The target is a type 11 methyltransferase from the Bacteroidota/Chlorobiota group.

Target sequence: MTKYSHNTGFHNLVAPKEIVPVILNILKPNSIIDIGCGLGTFMKVFKDHGVPEVFGIDGPWCNKELLFKNIESHEFEVKDLEKNLGVNKKFDLAICLEVAEHLKPQRAQSFIEELTNMSNIILFSAAIPKQGSDHHYNEQWLSYWVNLFEKYDFKLYDILRCHFWENDNIYWWYKQNMVLFIKNGSEPEGIKNFPKKPIFNLVHPDLFLLVNNFKDKNAIKRYLKLLYKAIMFKLGIIK

Starting nanobody (VHH) binder, numbered sequentially along the chain: DVQLQASGGGSVQAGGSLRLSCVASQNIDDFRGMGWYRQVPGSQRERVALILRNSIRYAGSVEGRFTISRDNAKNSIYLQMNNLKPEDSAVYYCRAARRKHYWGQGTQVTVSS

Structure prediction before any mutation:
Amino acid sequence: MTKYSHNTGFHNLVAPKEIVPVILNILKPNSIIDIGCGLGTFMKVFKDHGVPEVFGIDGPWCNKELLFKNIESHEFEVKDLEKNLGVNKKFDLAICLEVAEHLKPQRAQSFIEELTNMSNIILFSAAIPKQGSDHHYNEQWLSYWVNLFEKYDFKLYDILRCHFWENDNIYWWYKQNMVLFIKNGSEPEGIKNFPKKPIFNLVHPDLFLLVNNFKDKNAIKRYLKLLYKAIMFKLGIIK
Amino acid sequence: DVQLQASGGGSVQAGGSLRLSCVASQNIDDFRGMGWYRQVPGSQRERVALILRNSIRYAGSVEGRFTISRDNAKNSIYLQMNNLKPEDSAVYYCRAARRKHYWGQGTQVTVSS
């Protein structure tokens, strides 16, 4: 059984409190589903702003004690994200932040299809290649996800990354990865005529510096792994 | 400030019906959503029914038996509860959402077997 066991974000309200008001200014959702909701920090902040319905899904490893400090028990369900989620309701907004990279590549298309069935508007982020965190099985550039969403008539709206880029209260991975996907014809009034932009495969400076940081406490372990791979490549064992 | 007045609770035998009412102090067109919740002592509050602009949600345990409705002219929502069971016994609360959530005072529903 492939497991998604970790919330990849920090477990406080600082970033959600910076992000949620911006989302609410663009969208007026009355119902939200959060796939990979972790401790429910986004759901809590949406509720605090008067959103009538929030619902979260995460794997069996979710810390329910901390989660239920933020949301009510009826607002959450345990599901294996590698399998069909069985969501038969539409929501005004689906949130899937730093989740898709934790799933096997063969799950990617069906997972995106399920997201597009849950909502016509999806707040999405996923780790890029070499971002390197626990249990990342499918790190991909944004263009990979764009191609999957376009099969279901969803377009990329890359309007959040530039807006948040210099906000030090928001984790660098959200600033690097967080975008909107919106089904054609479902665009909110404020972005209805937004011009098509190139797909930008961004690398945040903090990530770039992190992967090259020899002063990091894990640097020796990281360098030994890279040396091992280089030797195995030179020996013709890997490509 | 939003005030919600819930009423219509009472005692009834299993299989019976009750209708709960919730009157808002403001025009209910201004709310993003309204709903009914219930709580048994020692348990967390659970959502029973929610009415949004374009959709209605029910808890699985009450679907087919309970019907939520609204009357904008009377600034009210209702919960028609049919085929009541002892496990439906709880304090029922009305909720409304606008910029934040507003709760009414509870009304007791008791279903005897």

All structures and effects on binding described here are computed estimates, and none has been tested experimentally.

## Variant 1: R32A/L52F

The R32A/L52F variant is dropped, as it is predicted to bind far worse than the starting design, which serves as the reference. In CDR1, binder R32 hydrogen-bonds to target N30 and the backbone of P29 and H49, and lies against G50, V51 and P52. Alanine cannot supply those bonds, while phenylalanine in CDR2 may crowd target P52. The variant has no reliable pose, so both explanations are inferences.

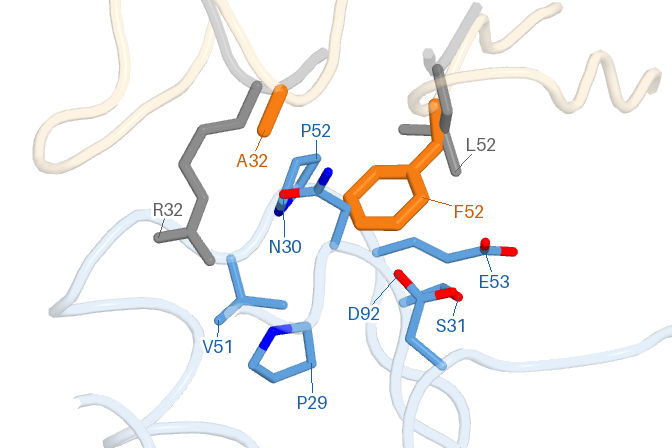
R32A/L52F overlaid on the reference pose, with old side chains in gray, new ones in orange and target residues, including P29, N30 and P52, in blue. Each close-up shows one of several predicted models, with close polar atoms joined by dashes; some don't hold up in repeat predictions, and the text doesn't count them.

## Variant 2: G33L/R98Q

G33L/R98Q, applied to the reference, yields a much looser predicted binder. Binder G33 (CDR1) only grazes target P52, as R98 (CDR3) does target H49 and G50. These slight contacts do not explain why the variant cannot be placed confidently, although leucine may need room that glycine does not.

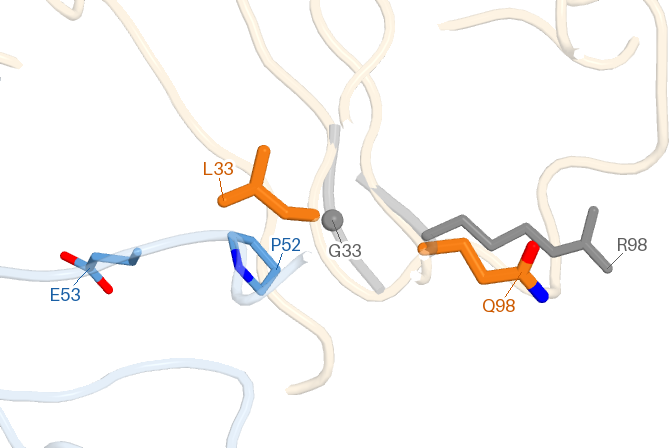
G33L/R98Q overlaid on the reference pose beside target P52 and E53.

## Variant 3: R32F/H101N

Versus the reference, R32F/H101N is predicted to be by far the weaker binder. Phenylalanine retains bulk at binder position 32 but lacks arginine's hydrogen-bond donors. In CDR3, asparagine may fail to reach the backbone of target K47, to which H101 bonds. No dependable pose emerges, and either mutation could be responsible.

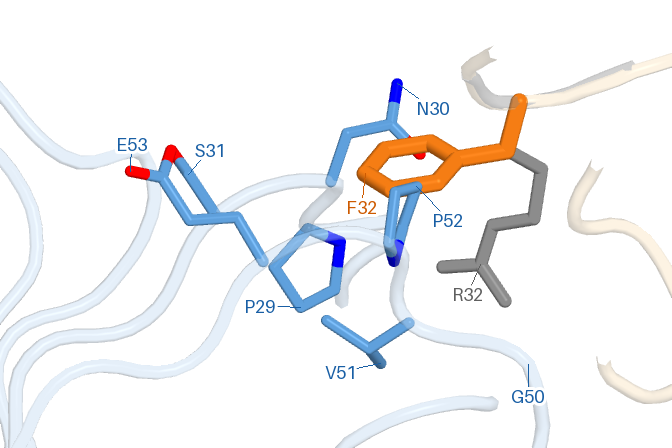
R32F overlaid on the reference pose near target P29, N30 and G50 to P52.

## Variant 4: R57Y/K100Q

The R57Y/K100Q variant is dropped, with much worse predicted binding. Binder R57 (CDR2) forms a salt bridge with target E53, rests against K89 and bonds to the K90 backbone, whereas binder K100 (CDR3) only brushes target D48 and G50. Losing the salt bridge is a plausible cost, although the new contacts are undetermined.

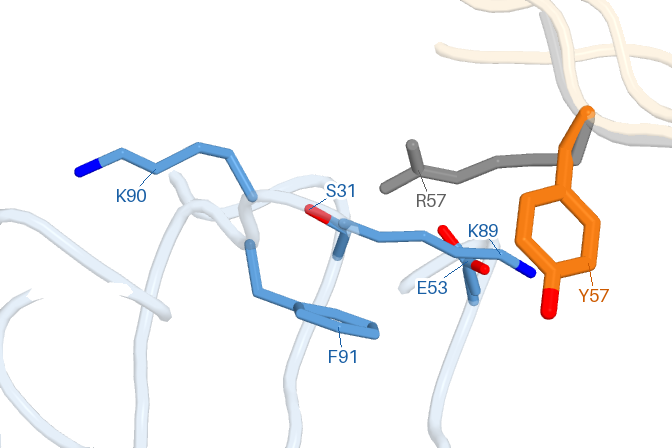
R57Y overlaid on the reference pose near target E53, K89 and K90.

## Variant 5: G33D/R53S

Applying G33D/R53S yields a far looser binder in the model. Binder G33 and R53 (CDR2) make only marginal contact with target P52 and N30, respectively. Aspartate adds bulk and a negative charge that nearby target E53 might repel, but without a credible pose the cause remains open.

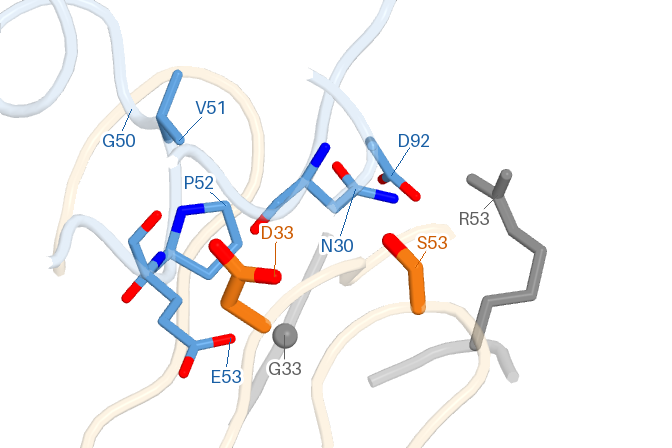
G33D/R53S overlaid on the reference pose near target N30, P52 and E53.

## Variant 6: R32Y/R98K

Compared with the reference, R32Y/R98K is expected to be much the weaker binder. Lysine preserves the charge at the lightly engaged binder position 98, which directs suspicion toward R32Y. A rigid ring with one hydroxyl is unlikely to replace arginine's bonds to target P29, N30 and H49, though the modeled placement is too uncertain to confirm this.

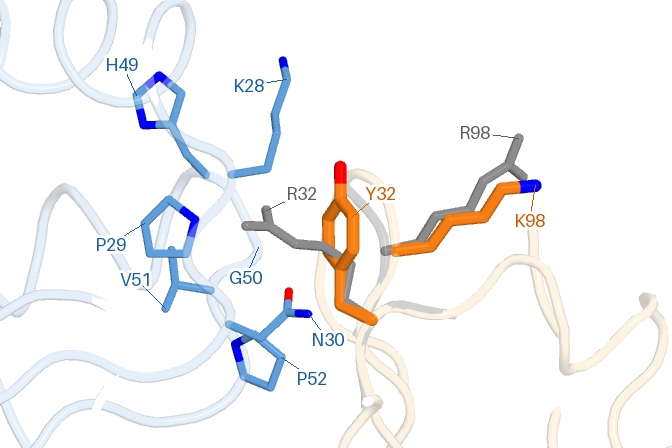
R32Y/R98K overlaid on the reference pose near target P29, N30, H49 and G50.

## Variant 7: L52V/R57K

The L52V/R57K variant is dropped because its computed binding is far worse. Both mutations are conservative, yet no clear binding mode remains. Valine shortens the binder side chain that meets target P52. Lysine keeps the charge facing target E53, but may not reproduce the reach and geometry of arginine.

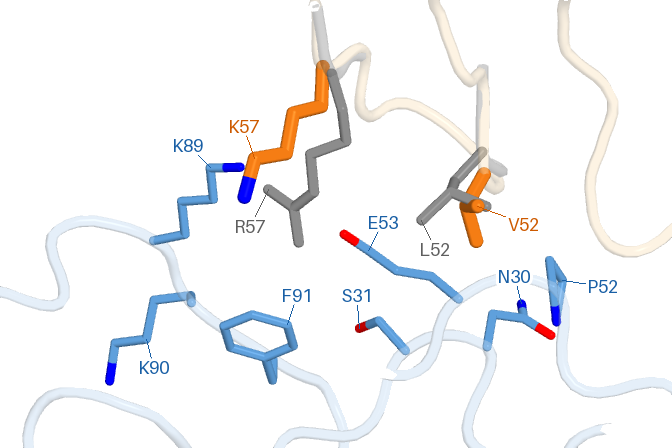
L52V/R57K overlaid on the reference pose near target P52, E53 and K89.

## Variant 8: L50N/R57D

L50N/R57D yields a binder predicted to hold the target much more loosely. Both of these CDR2 positions lie against target E53 in the reference. Asparagine makes a nonpolar contact polar, and aspartate replaces the salt-bridge partner with a like charge. Repulsion is a reasonable inference, although the variant's pose is unresolved.

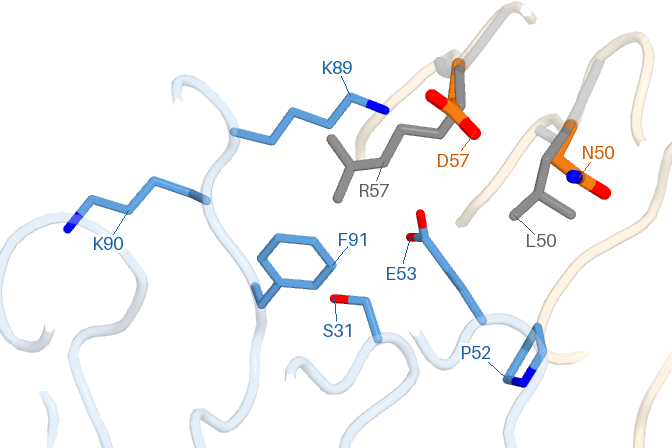
L50N/R57D overlaid on the reference pose near target P52, E53 and K89.

## Variant 9: R32Q/L52V

Versus the reference, R32Q/L52V is modeled as a far weaker binder. Glutamine can hydrogen-bond, but it is neutral and shorter than binder R32, so it may not bridge target P29 and H49. Valine may also loosen the packing at target P52. There is no trustworthy pose in which to check either effect.

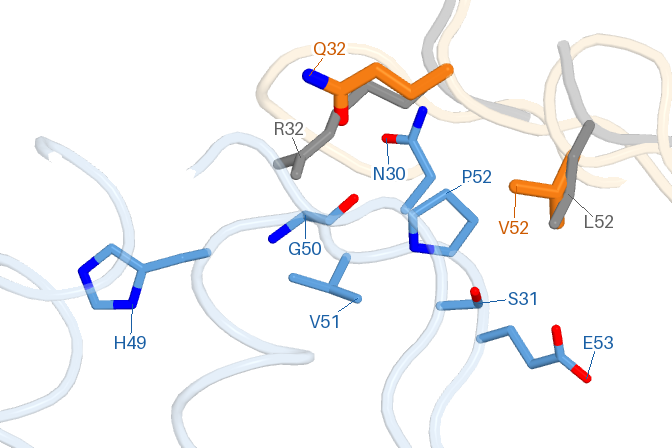
R32Q/L52V overlaid on the reference pose near target N30, H49 and P52.

## Variant 10: R32Q/R99T

The R32Q/R99T variant is dropped for much worse predicted binding, leaving the starting design as the reference. Binder R99 (CDR3) shares a backbone-to-backbone hydrogen bond with target G50, which branched threonine could disturb by reshaping the loop. Both variants containing R32Q lack a settled pose, which implicates that mutation without isolating it.

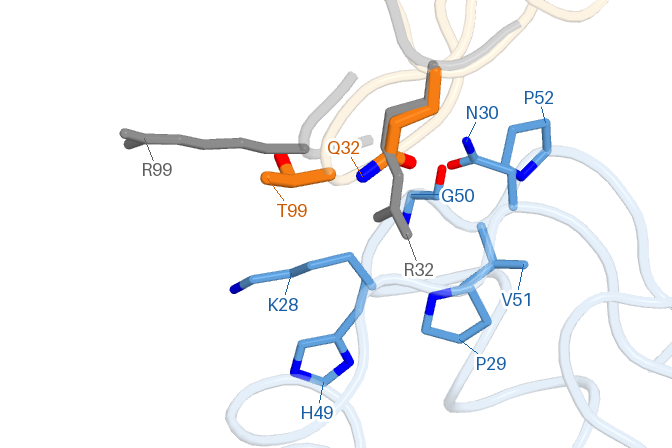
R32Q/R99T overlaid on the reference pose near target P29, N30, H49 and G50.

## Variant 11: L52I/H101Y

L52I/H101Y, applied to the starting design, yields a far tighter predicted binder and becomes the reference. Binder I52 keeps the contact with target P52 and adds packing against N30. Where H101 bonds to the backbone of target K47, Y101 lies against K47, G50 and V51 and bonds to the V51 backbone.

The larger ring and its hydroxyl appear to suit this accessible stretch of main chain, although the gain belongs to the two mutations jointly. It comes despite the loss of the hydrogen bonds from binder R57 to target K90 and from binder R99 to target G50.

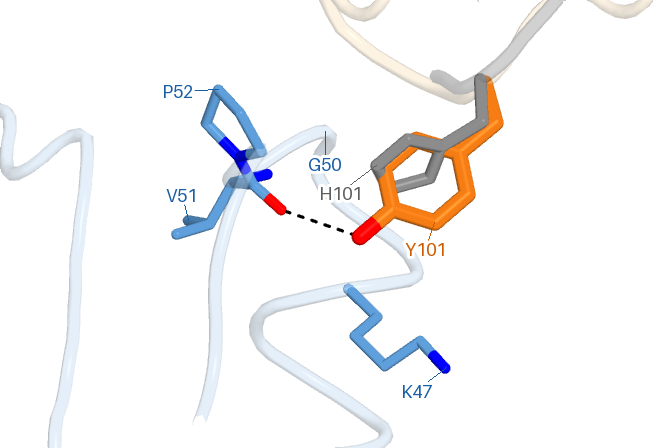
H101Y beside target K47, G50, V51 and P52.

## Variant 12: R32S/R99S

Against the new reference, R32S/R99S is predicted to be much the weaker binder. Binder R99 now only skims target D48, H49 and G50, while R32 retains its hydrogen bonds and packing. Serine is too short to reproduce that network, making R32S the likelier reason that no convincing pose is found.

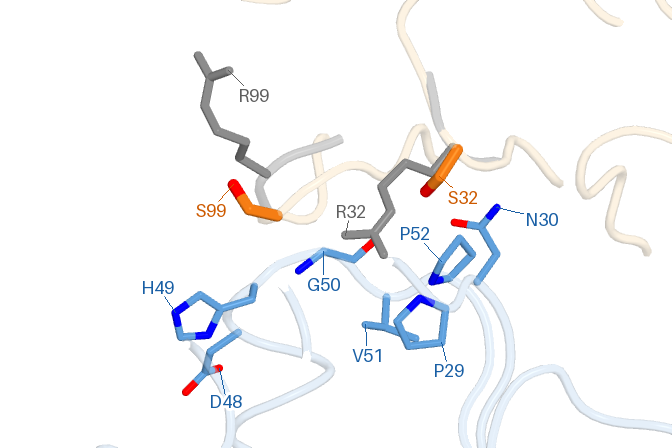
R32S/R99S overlaid on the reference pose near target P29, N30 and D48 to P52.

## Variant 13: I52L/Y101T

The I52L/Y101T variant is dropped, as it binds far worse in the model. Binder position 52 returns to leucine, which in the starting design packs against target P52 but not N30. Threonine offers a hydroxyl without the ring that covers target K47, G50 and V51. Lost packing is a plausible cause, but the new pose is uncertain.

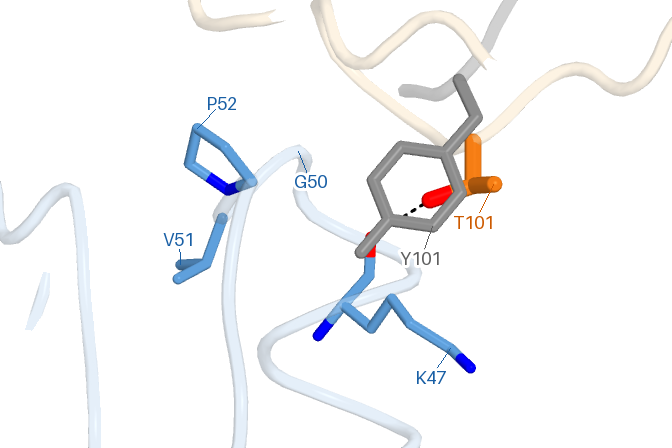
Y101T beside target K47, G50, V51 and P52.

## Variant 14: R98L/R99N

R98L/R99N yields a tighter predicted binder, and both mutations join L52I/H101Y in the reference. Before and after, binder position 98 only grazes target H49 and G50, and position 99 grazes these and D48. The contacts therefore do not explain the gain. Less positive charge in CDR3 or a change in loop preference might contribute.

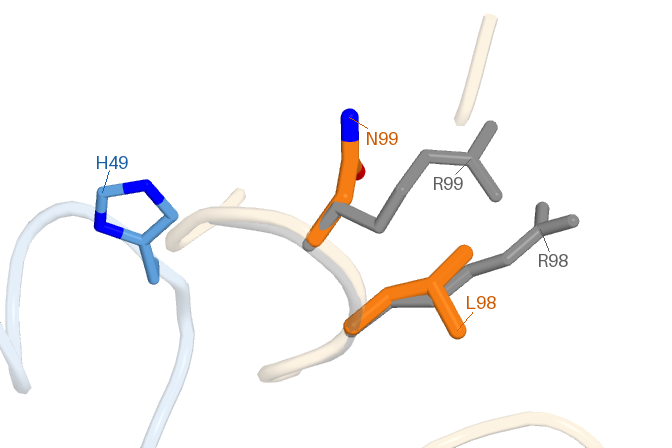
R98L/R99N beside target H49.

## Variant 15: R57W/L98Y

Versus the updated reference, R57W/L98Y is expected to be a far weaker binder and is not retained. Binder R57 packs against target E53 and forms a salt bridge with it, whereas W57 makes no persistent target contact. The hydrogen bond from binder framework residue Q44 to target S73 also disappears. Y98 remains as peripheral as L98, suggesting that the main cost lies at position 57, even though tryptophan removes a like charge near target K89.

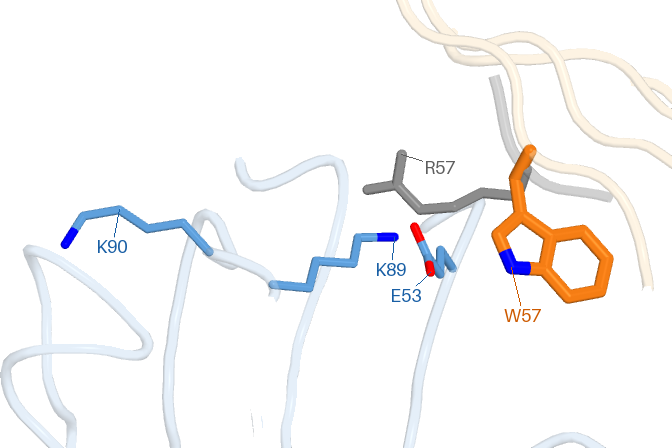
R57W with target E53, K89 and K90.

## Variant 16: I52Y/Y101E

The I52Y/Y101E variant is dropped, with far worse computed binding. Tyrosine may be too large for the place binder I52 occupies against target N30 and P52. Glutamate could in principle pair with target K47, but it gives up the aromatic packing of binder Y101. The complex is too poorly defined to test either idea.

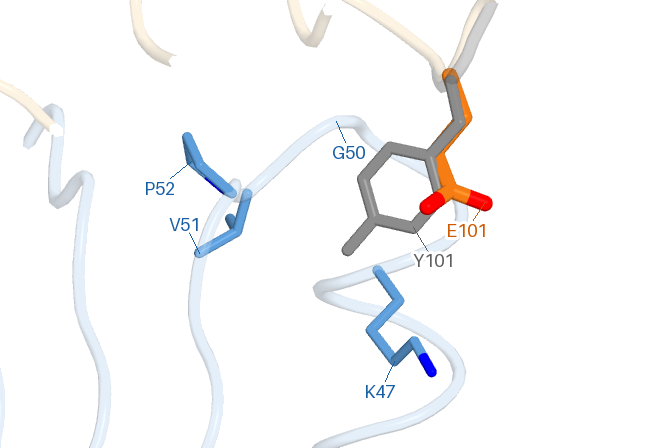
Y101E overlaid on the reference pose near target K47, G50, V51 and P52.

## Final design and target preferences

The best design carries L52I/R98L/R99N/H101Y. It has a confidently modeled interface and is predicted to bind far better than the starting design.

Final sequence: DVQLQASGGGSVQAGGSLRLSCVASQNIDDFRGMGWYRQVPGSQRERVALIIRNSIRYAGSVEGRFTISRDNAKNSIYLQMNNLKPEDSAVYYCRAALNKYYWGQGTQVTVSS

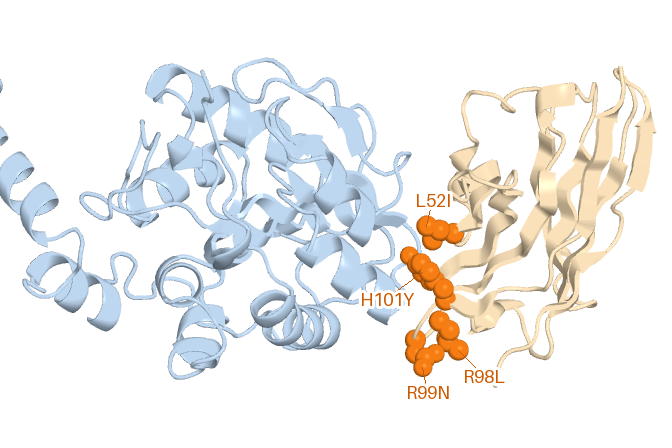
The final complex, with the target in pale blue, the binder in pale orange and the L52I/R98L/R99N/H101Y side chains as orange spheres.

The predictions favor a binder that surrounds target G50 to E53 with packing and hydrogen bonds to the main chain. Binder R32 supplies a long side chain with several donors for target P29, N30 and H49. Isoleucine at binder position 52 and tyrosine at 101 are favored together, the first against target N30 and P52, the second along K47, G50 and V51. Binder R95 and A97 also cover P52. Target E53 is met by salt bridges from binder R47 and R57 and by packing from L50, while binder Q44 bonds to target S73. The roles of Q44, R47, R95 and A97 rest on modeled contacts alone.

At the binder's periphery, the neutral pair L98 and N99 is preferred over two arginines. The predictions argue against replacing R32 or R57, enlarging G33, placing valine or an aromatic ring at position 52, or using asparagine, threonine or glutamate at 101. Because every variant carries two mutations, each of these single-position preferences remains an inference.